# Nanobody variants against an ArnR1-like winged helix-turn-helix protein

The target was an ArnR1-like winged helix-turn-helix domain-containing protein from unclassified Euryarchaeota.

Target sequence: MPPRFQSYRQWAEEVAPQLHAALSGEREISPQLPRTEAWLALCLFFGDSPLPLRDVIQMADGIEHAVPNPEEIAWGFLRLRTRGWLVEQEDRYGLTREGRRVIESVVGEGTVLDRMERLEVWTLAHPPPSDE

Starting nanobody, numbered sequentially: QVQLQESGGGLVQAGGSLRLSCAASGNTSSIKAMGWYRQAPGKEREFVASINRYGFLFYADSVKGRFTISRDNAKNTVYLQMNSLKPEDTAVYYCAVGRGYGGSEAEYYDYWGQGTQVTVSS

This is the structural model for those sequences.
Amino acid sequence: MPPRFQSYRQWAEEVAPQLHAALSGEREISPQLPRTEAWLALCLFFGDSPLPLRDVIQMADGIEHAVPNPEEIAWGFLRLRTRGWLVEQEDRYGLTREGRRVIESVVGEGTVLDRMERLEVWTLAHPPPSDE
Amino acid sequence: QVQLQESGGGLVQAGGSLRLSCAASGNTSSIKAMGWYRQAPGKEREFVASINRYGFLFYADSVKGRFTISRDNAKNTVYLQMNSLKPEDTAVYYCAVGRGYGGSEAEYYDYWGQGTQVTVSS
């Protein structure tokens, strides 16, 4: 666990305003962030159901042994919404049926690292429509 | 249709350790997440820790770094290793299992144990 990070709940509270602002604003040209998008998509995939931001952050830490910063979460979720894959249910986040179907077909079987690598490769090859 | 058997509670001095166990039996093929909640007198039941079907771990902030959850899939048993116990950890600890992702939301847990008392003396 990073020495400065003490609370997933506290971090979620710090992240939430930036995420809400990003998801409420006009769509911008996103940076190419295939690993960040894949990282958050895999969290939502492993969640099975919509989950609160603190649980997303905790799962992300479990996958990469790092806590995503506010910008990474905002851009990753915005990219997922641009694909039509993001379910937003009050303060909970999940995958649409279409998003879950595609991710399941891409990640296949294997370790978390194997699945992460496959999803990252796929995401690089298939940018969201608004990133042209 | 799922029966939960909890064990391992008891009285311990502050700074001590306890290990809770919860074995699930019955129609266990539908269980995707297993975890622990606790309820102190006069307080609402609160999330402690859980593990989902993919092996991801979730902890309440108040126990992170002191408690460790683990699961034996062959035995359908979840464990909670509680170290560095404090008087504020005193509560009835409930095992919970469910079909959802597990995490901190109680609505995703379908079956609940009867609870085991943990008492931490100062």

All structures and effects described here were computed with a structure prediction model, and real binding may differ.

## CDR3 and the target's Arg92

The first variant changed the binder's glutamate 107, which formed a salt bridge with the target's Arg92, to aspartate. Predicted affinity was higher, and this variant replaced the starting design as the reference. Asp107 kept the same bridge, so the contacts did not explain the gain, although a shorter side chain may lose less freedom on pairing.

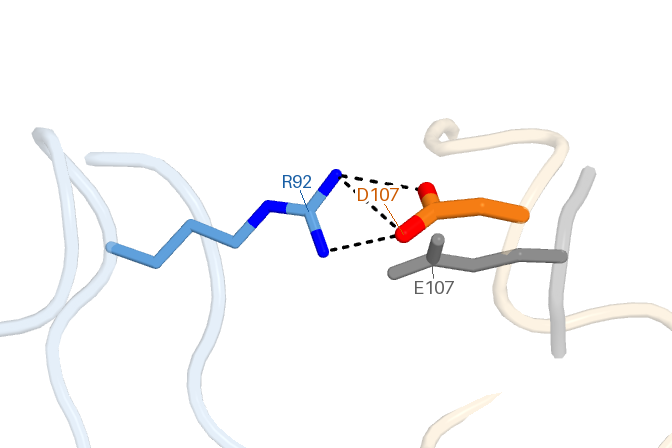
Glutamate 107 to aspartate beside the target's Arg92, with the old side chain gray, the new one orange and the target blue. Here and below, any dashes link polar atoms that lie close in one sampled model; the discussion ignores those that don't recur across predictions.

## CDR2 and the surface around the target's Phe46

The next variant changed lysine 32 to leucine, tyrosine 54 to phenylalanine, tyrosine 59 to valine and glutamate 105 to arginine. Lys32 had no steady contact, Tyr54 lay against the target's Phe46, and the backbone of Tyr59 hydrogen-bonded to the target's Gln58. Glu105 touched the target's Pro52 and formed salt bridges with its Arg54 and Arg92. The modelled interaction got much weaker, and the nanobody could not be placed reliably. Putting an arginine between two target arginines was a plausible cause, but no change was tested alone.

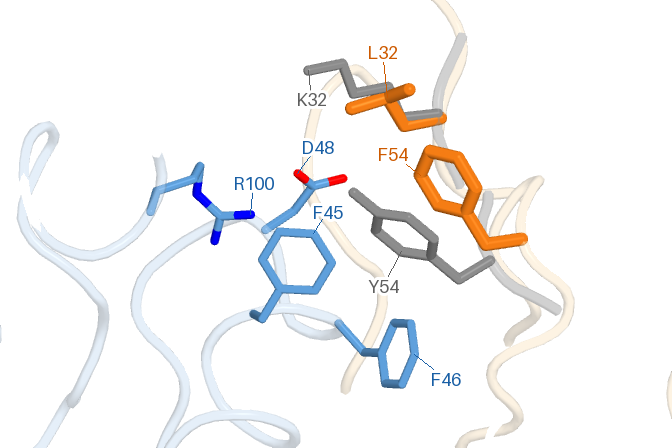
Tyrosine 54 to phenylalanine and lysine 32 to leucine, overlaid on the reference pose, with the target's Phe45, Phe46, Asp48 and Arg100.

Arginine 53 of the binder, the salt-bridge partner of the target's Asp48, was changed to glutamate. This was predicted to weaken binding greatly. No dependable pose emerged, probably because an attractive pair had become two repelling carboxylates.

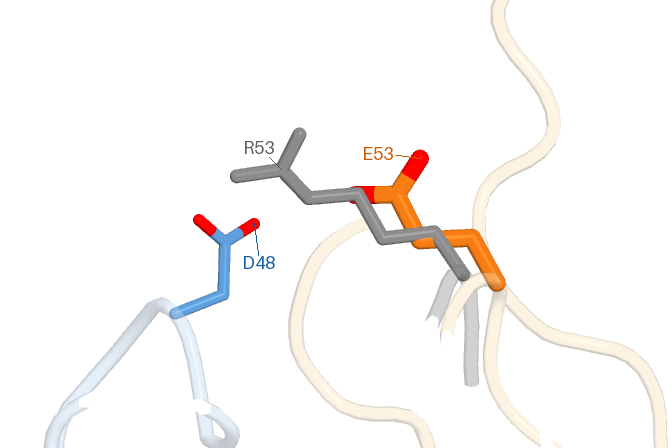
Arginine 53 to glutamate, with the target's Asp48.

Another variant combined lysine 32 to histidine, leucine 57 to phenylalanine, phenylalanine 58 to tyrosine and tyrosine 101 to tryptophan. Lys32 had no regular partner, Leu57 grazed the target's Gln58, and Phe58 rested on the target's Asp55, Gln58 and Met59. Tyr101, in CDR3, covered the target's Gly47, Ser49, Leu51 and Pro52 and hydrogen-bonded to its Asp55. The predicted effect was strongly negative, leaving the binding mode uncertain. Larger rings may have crowded the interface, though the fault could not be assigned to one position.

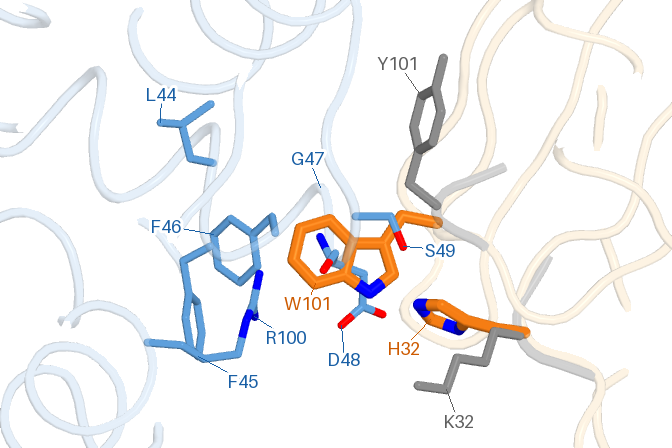
Tyrosine 101 to tryptophan and lysine 32 to histidine, overlaid on the reference pose, with the target's Leu44 through Ser49 and Arg100.

The binder's phenylalanine 56, seated against the target's Phe46, Met59 and Ile63, was changed to arginine. Predicted affinity was far lower, and no convincing complex formed. This hydrophobic patch likely offered nothing to compensate for burying a charge.

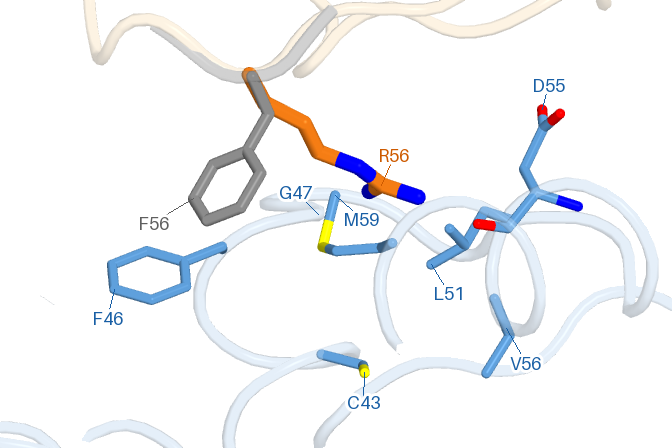
Phenylalanine 56 to arginine, overlaid on the reference pose, with target residues including Phe46, Leu51, Asp55 and Met59.

Tyrosine 54, the binder's other ring against the target's Phe46, was changed to arginine. The change was predicted to diminish binding sharply, and the model found no trustworthy placement. Even with the target's Asp48 nearby, a flexible cation apparently could not stand in for an aromatic ring.

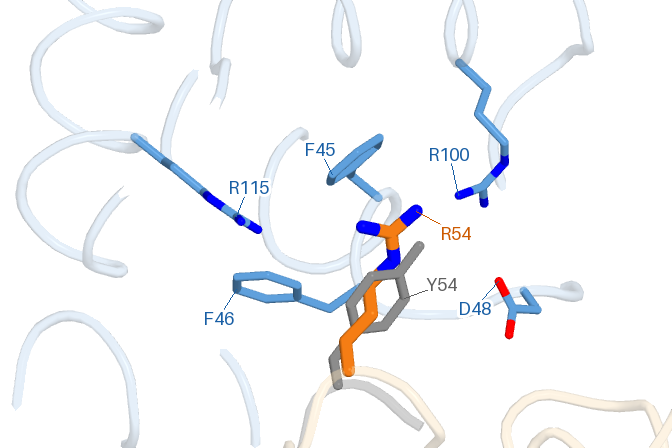
Tyrosine 54 to arginine, with the target's Phe45, Phe46, Asp48, Arg100 and Arg115.

Within CDR2, one variant changed tyrosine 54 to phenylalanine, phenylalanine 56 to lysine, phenylalanine 58 to tyrosine and tyrosine 59 to histidine. The original rings at 54, 56 and 58 together covered the target's Phe46, Asp55, Gln58, Met59 and Ile63, while the Tyr59 backbone bonded to its Gln58. The modelled interaction became far weaker, with no well-defined pose. Lys56 was the likeliest cause, given the result with arginine there, but the other changes may have contributed.

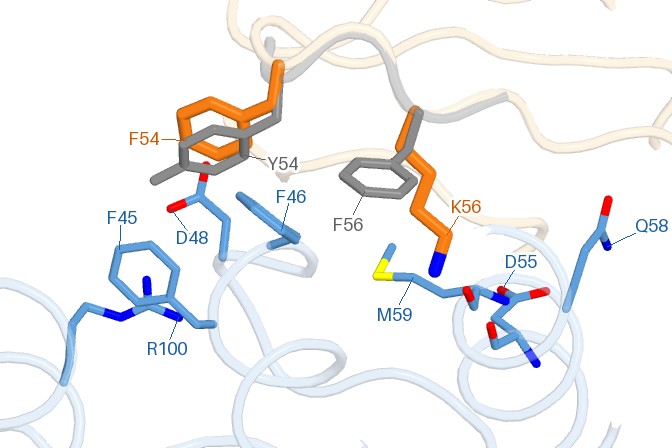
Phenylalanine 56 to lysine and tyrosine 54 to phenylalanine, overlaid on the reference pose, with target residues including Phe46, Asp48, Asp55 and Met59.

## CDR2 and CDR3 across the site

The following variant changed tyrosine 54 to tryptophan, tyrosine 59 to asparagine, glycine 100 to histidine and tyrosine 101 to lysine. Tyr54 had met the target's Phe46, the Tyr59 backbone its Gln58, and Gly100 only the edge of its Ser49. Tyr101 had spanned the target's loop from Gly47 to Pro52 and bonded to its Asp55. Together the changes were predicted to boost binding greatly, and all were carried into the new reference.

Trp54 reached the target's Phe45 as well as Phe46 and hydrogen-bonded to its Asp48. Asn59 bonded to the target's Gln58 through both side chain and backbone, and to its Arg54 through the backbone. His100 still only brushed the target's Ser49, which was also the sole remaining partner of Lys101.

Elsewhere, the binder's Phe58 gained contact with the target's Leu51, and its Tyr108 left the target's Ser49. The target's Arg54 gave up bonds to the binder's Ser104 and Glu105 and formed a salt bridge with framework Asp61. The gain may have come from this overall reseating, and no single change could be credited.

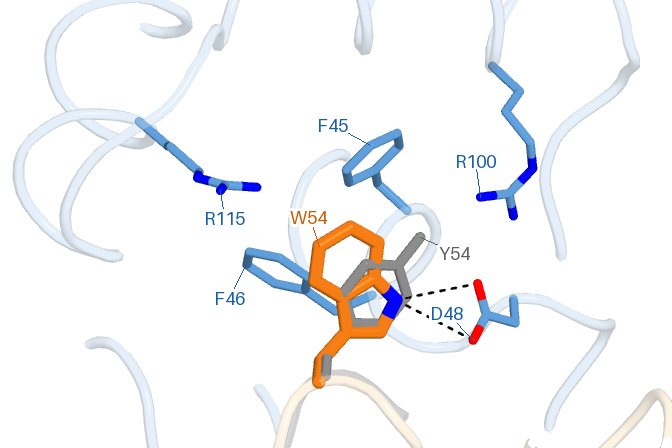
Tyrosine 54 to tryptophan, with the target's Phe45, Phe46, Asp48, Arg100 and Arg115.

The binder's aspartate 107, still paired with the target's Arg92, was changed to tryptophan. The predicted effect was negative. Trp107 hardly reached Arg92, which also lost its close fit against the binder's Glu105 and Tyr108 and its hydrogen bond to the latter. The carboxylate had probably held the arginine in place for these neighbours.

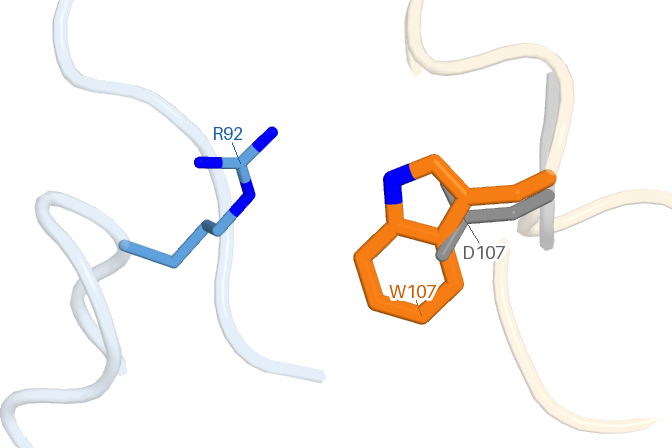
Aspartate 107 to tryptophan, with the target's Arg92.

Phenylalanine 56, on the target's patch of Phe46, Met59 and Ile63, was changed to proline. Predicted affinity dropped steeply, and the pose could no longer be trusted. Proline added no charge, so the loss suggested that the large ring itself mattered, although proline may also have distorted the loop.

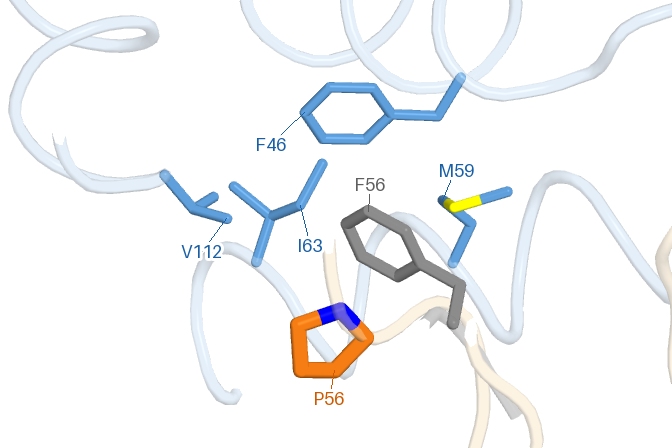
Phenylalanine 56 to proline, with the target's Phe46, Met59, Ile63 and Val112.

Tryptophan 54, which touched the target's Phe45 and Phe46 and bonded to its Asp48, was changed back to tyrosine. Predicted affinity stayed about the same, and the reference kept tryptophan. Tyr54 lay against Phe46 and Asp48 without the hydrogen bond or the Phe45 contact. Either ring seemed adequate, so tryptophan was unlikely to explain the earlier gain by itself.

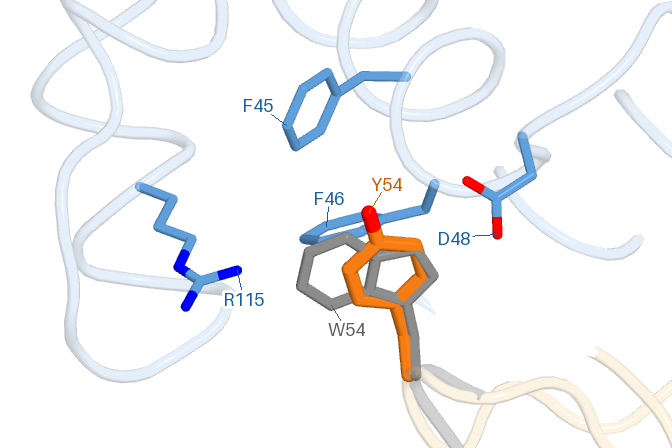
Tryptophan 54 to tyrosine, with the target's Phe45, Phe46, Asp48 and Arg115.

The binder's leucine 57, in marginal contact with the target's Gln58, was changed to threonine. The predicted effect was neutral, and leucine was retained. Thr57 was just as peripheral, which probably explained the tolerance.

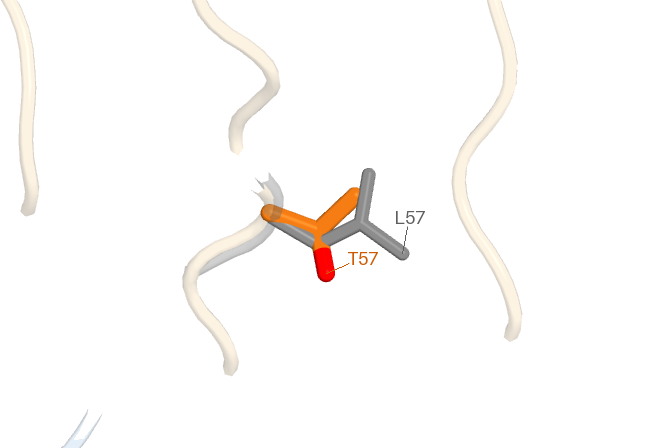
Leucine 57 to threonine, with no target residue near enough to be drawn.

A further variant changed alanine 33 to serine and returned tryptophan 54, asparagine 59 and lysine 101 to tyrosine. Ala33 had no stable contact. On the target, Trp54 engaged Phe45, Phe46 and Asp48, Asn59 bonded to Arg54 and Gln58, and Lys101 touched Ser49. This combination was predicted to weaken binding.

Ser33 found no partner, Tyr54 kept only the target's Phe46, Tyr59 kept only the backbone bond to its Gln58, and Tyr101 regained its Gly47 and Leu51. The reseating was undone: the target's Arg54 returned from the binder's Asp61 to Ser104 and Glu105, and the binder's Phe58 lost the target's Leu51. Since tyrosine at 54 had been neutral alone, Asn59, Lys101 or both probably supported the better arrangement, though an effect of Ser33 could not be excluded.

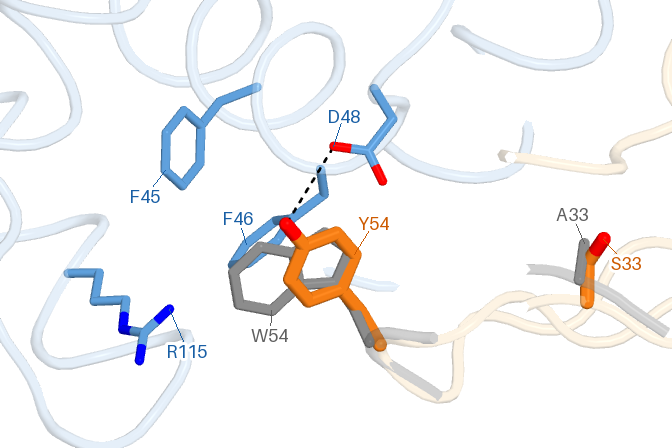
Tryptophan 54 to tyrosine and alanine 33 to serine, with the target's Phe45, Phe46, Asp48 and Arg115.

Another CDR2 variant changed arginine 53 to serine, tryptophan 54 to phenylalanine, phenylalanine 56 to leucine and asparagine 59 to serine. These residues had respectively held the target's Asp48, its Phe45 and Phe46, its Phe46, Met59 and Ile63 patch, and its Arg54 and Gln58. The modelled interaction got much weaker, and no reliable docking remained. Losing a salt bridge while shrinking several contact residues was probably too much, but their shares could not be separated.

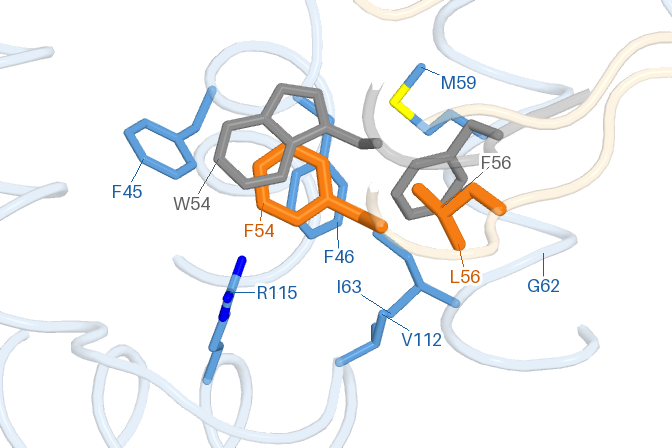
Phenylalanine 56 to leucine and tryptophan 54 to phenylalanine, with target residues including Phe45, Phe46, Met59 and Ile63.

The binder's lysine 101, resting on the target's Ser49, was changed to arginine. This was predicted to leave binding essentially unchanged, and lysine stayed. Arg101 kept the Ser49 contact and came near the like-charged Arg92 of the target, apparently at little cost.

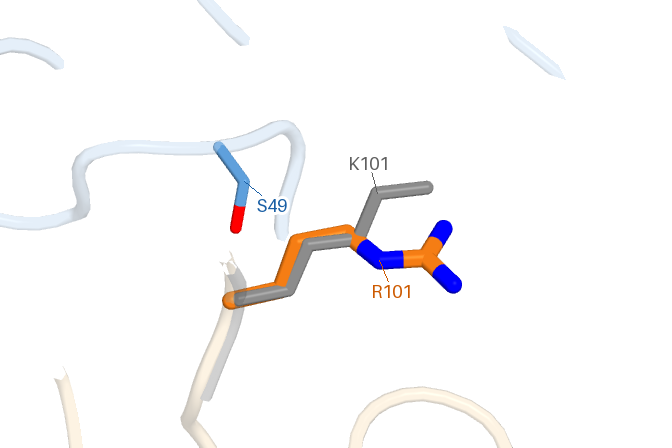
Lysine 101 to arginine, with the target's Ser49.

## What the target wants from a binder

The best design carried Trp54, Asn59, His100, Lys101 and Asp107. Its predicted affinity was far higher than that of the start, and its interface was modelled with moderate confidence.

Final sequence: QVQLQESGGGLVQAGGSLRLSCAASGNTSSIKAMGWYRQAPGKEREFVASINRWGFLFNADSVKGRFTISRDNAKNTVYLQMNSLKPEDTAVYYCAVGRHKGGSEADYYDYWGQGTQVTVSS

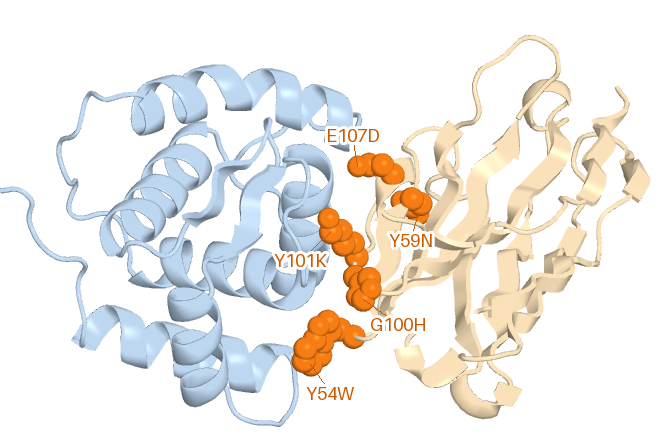
The final complex, with the target pale blue, the binder pale orange and the side chains that differ from the start as orange spheres.

The predictions favored an aromatic CDR2 face: tryptophan or tyrosine at binder position 54 against the target's Phe46, and phenylalanine at 56 on its Phe46, Met59 and Ile63. Around that face they favored complementary charges, with Arg53 facing the target's Asp48 and an acid at 107, preferably aspartate, facing its Arg92. Asparagine at 59 and lysine or arginine at 101 were favored as a combination, while 57 accepted leucine or threonine. The binder's Phe58, Asp61, Ser104, Glu105 and Tyr108 also carried contacts, but were never varied alone.

The predictions argued against arginine at 54 or 56, proline at 56, an acid at 53 and a bulky ring in place of the carboxylate at 107.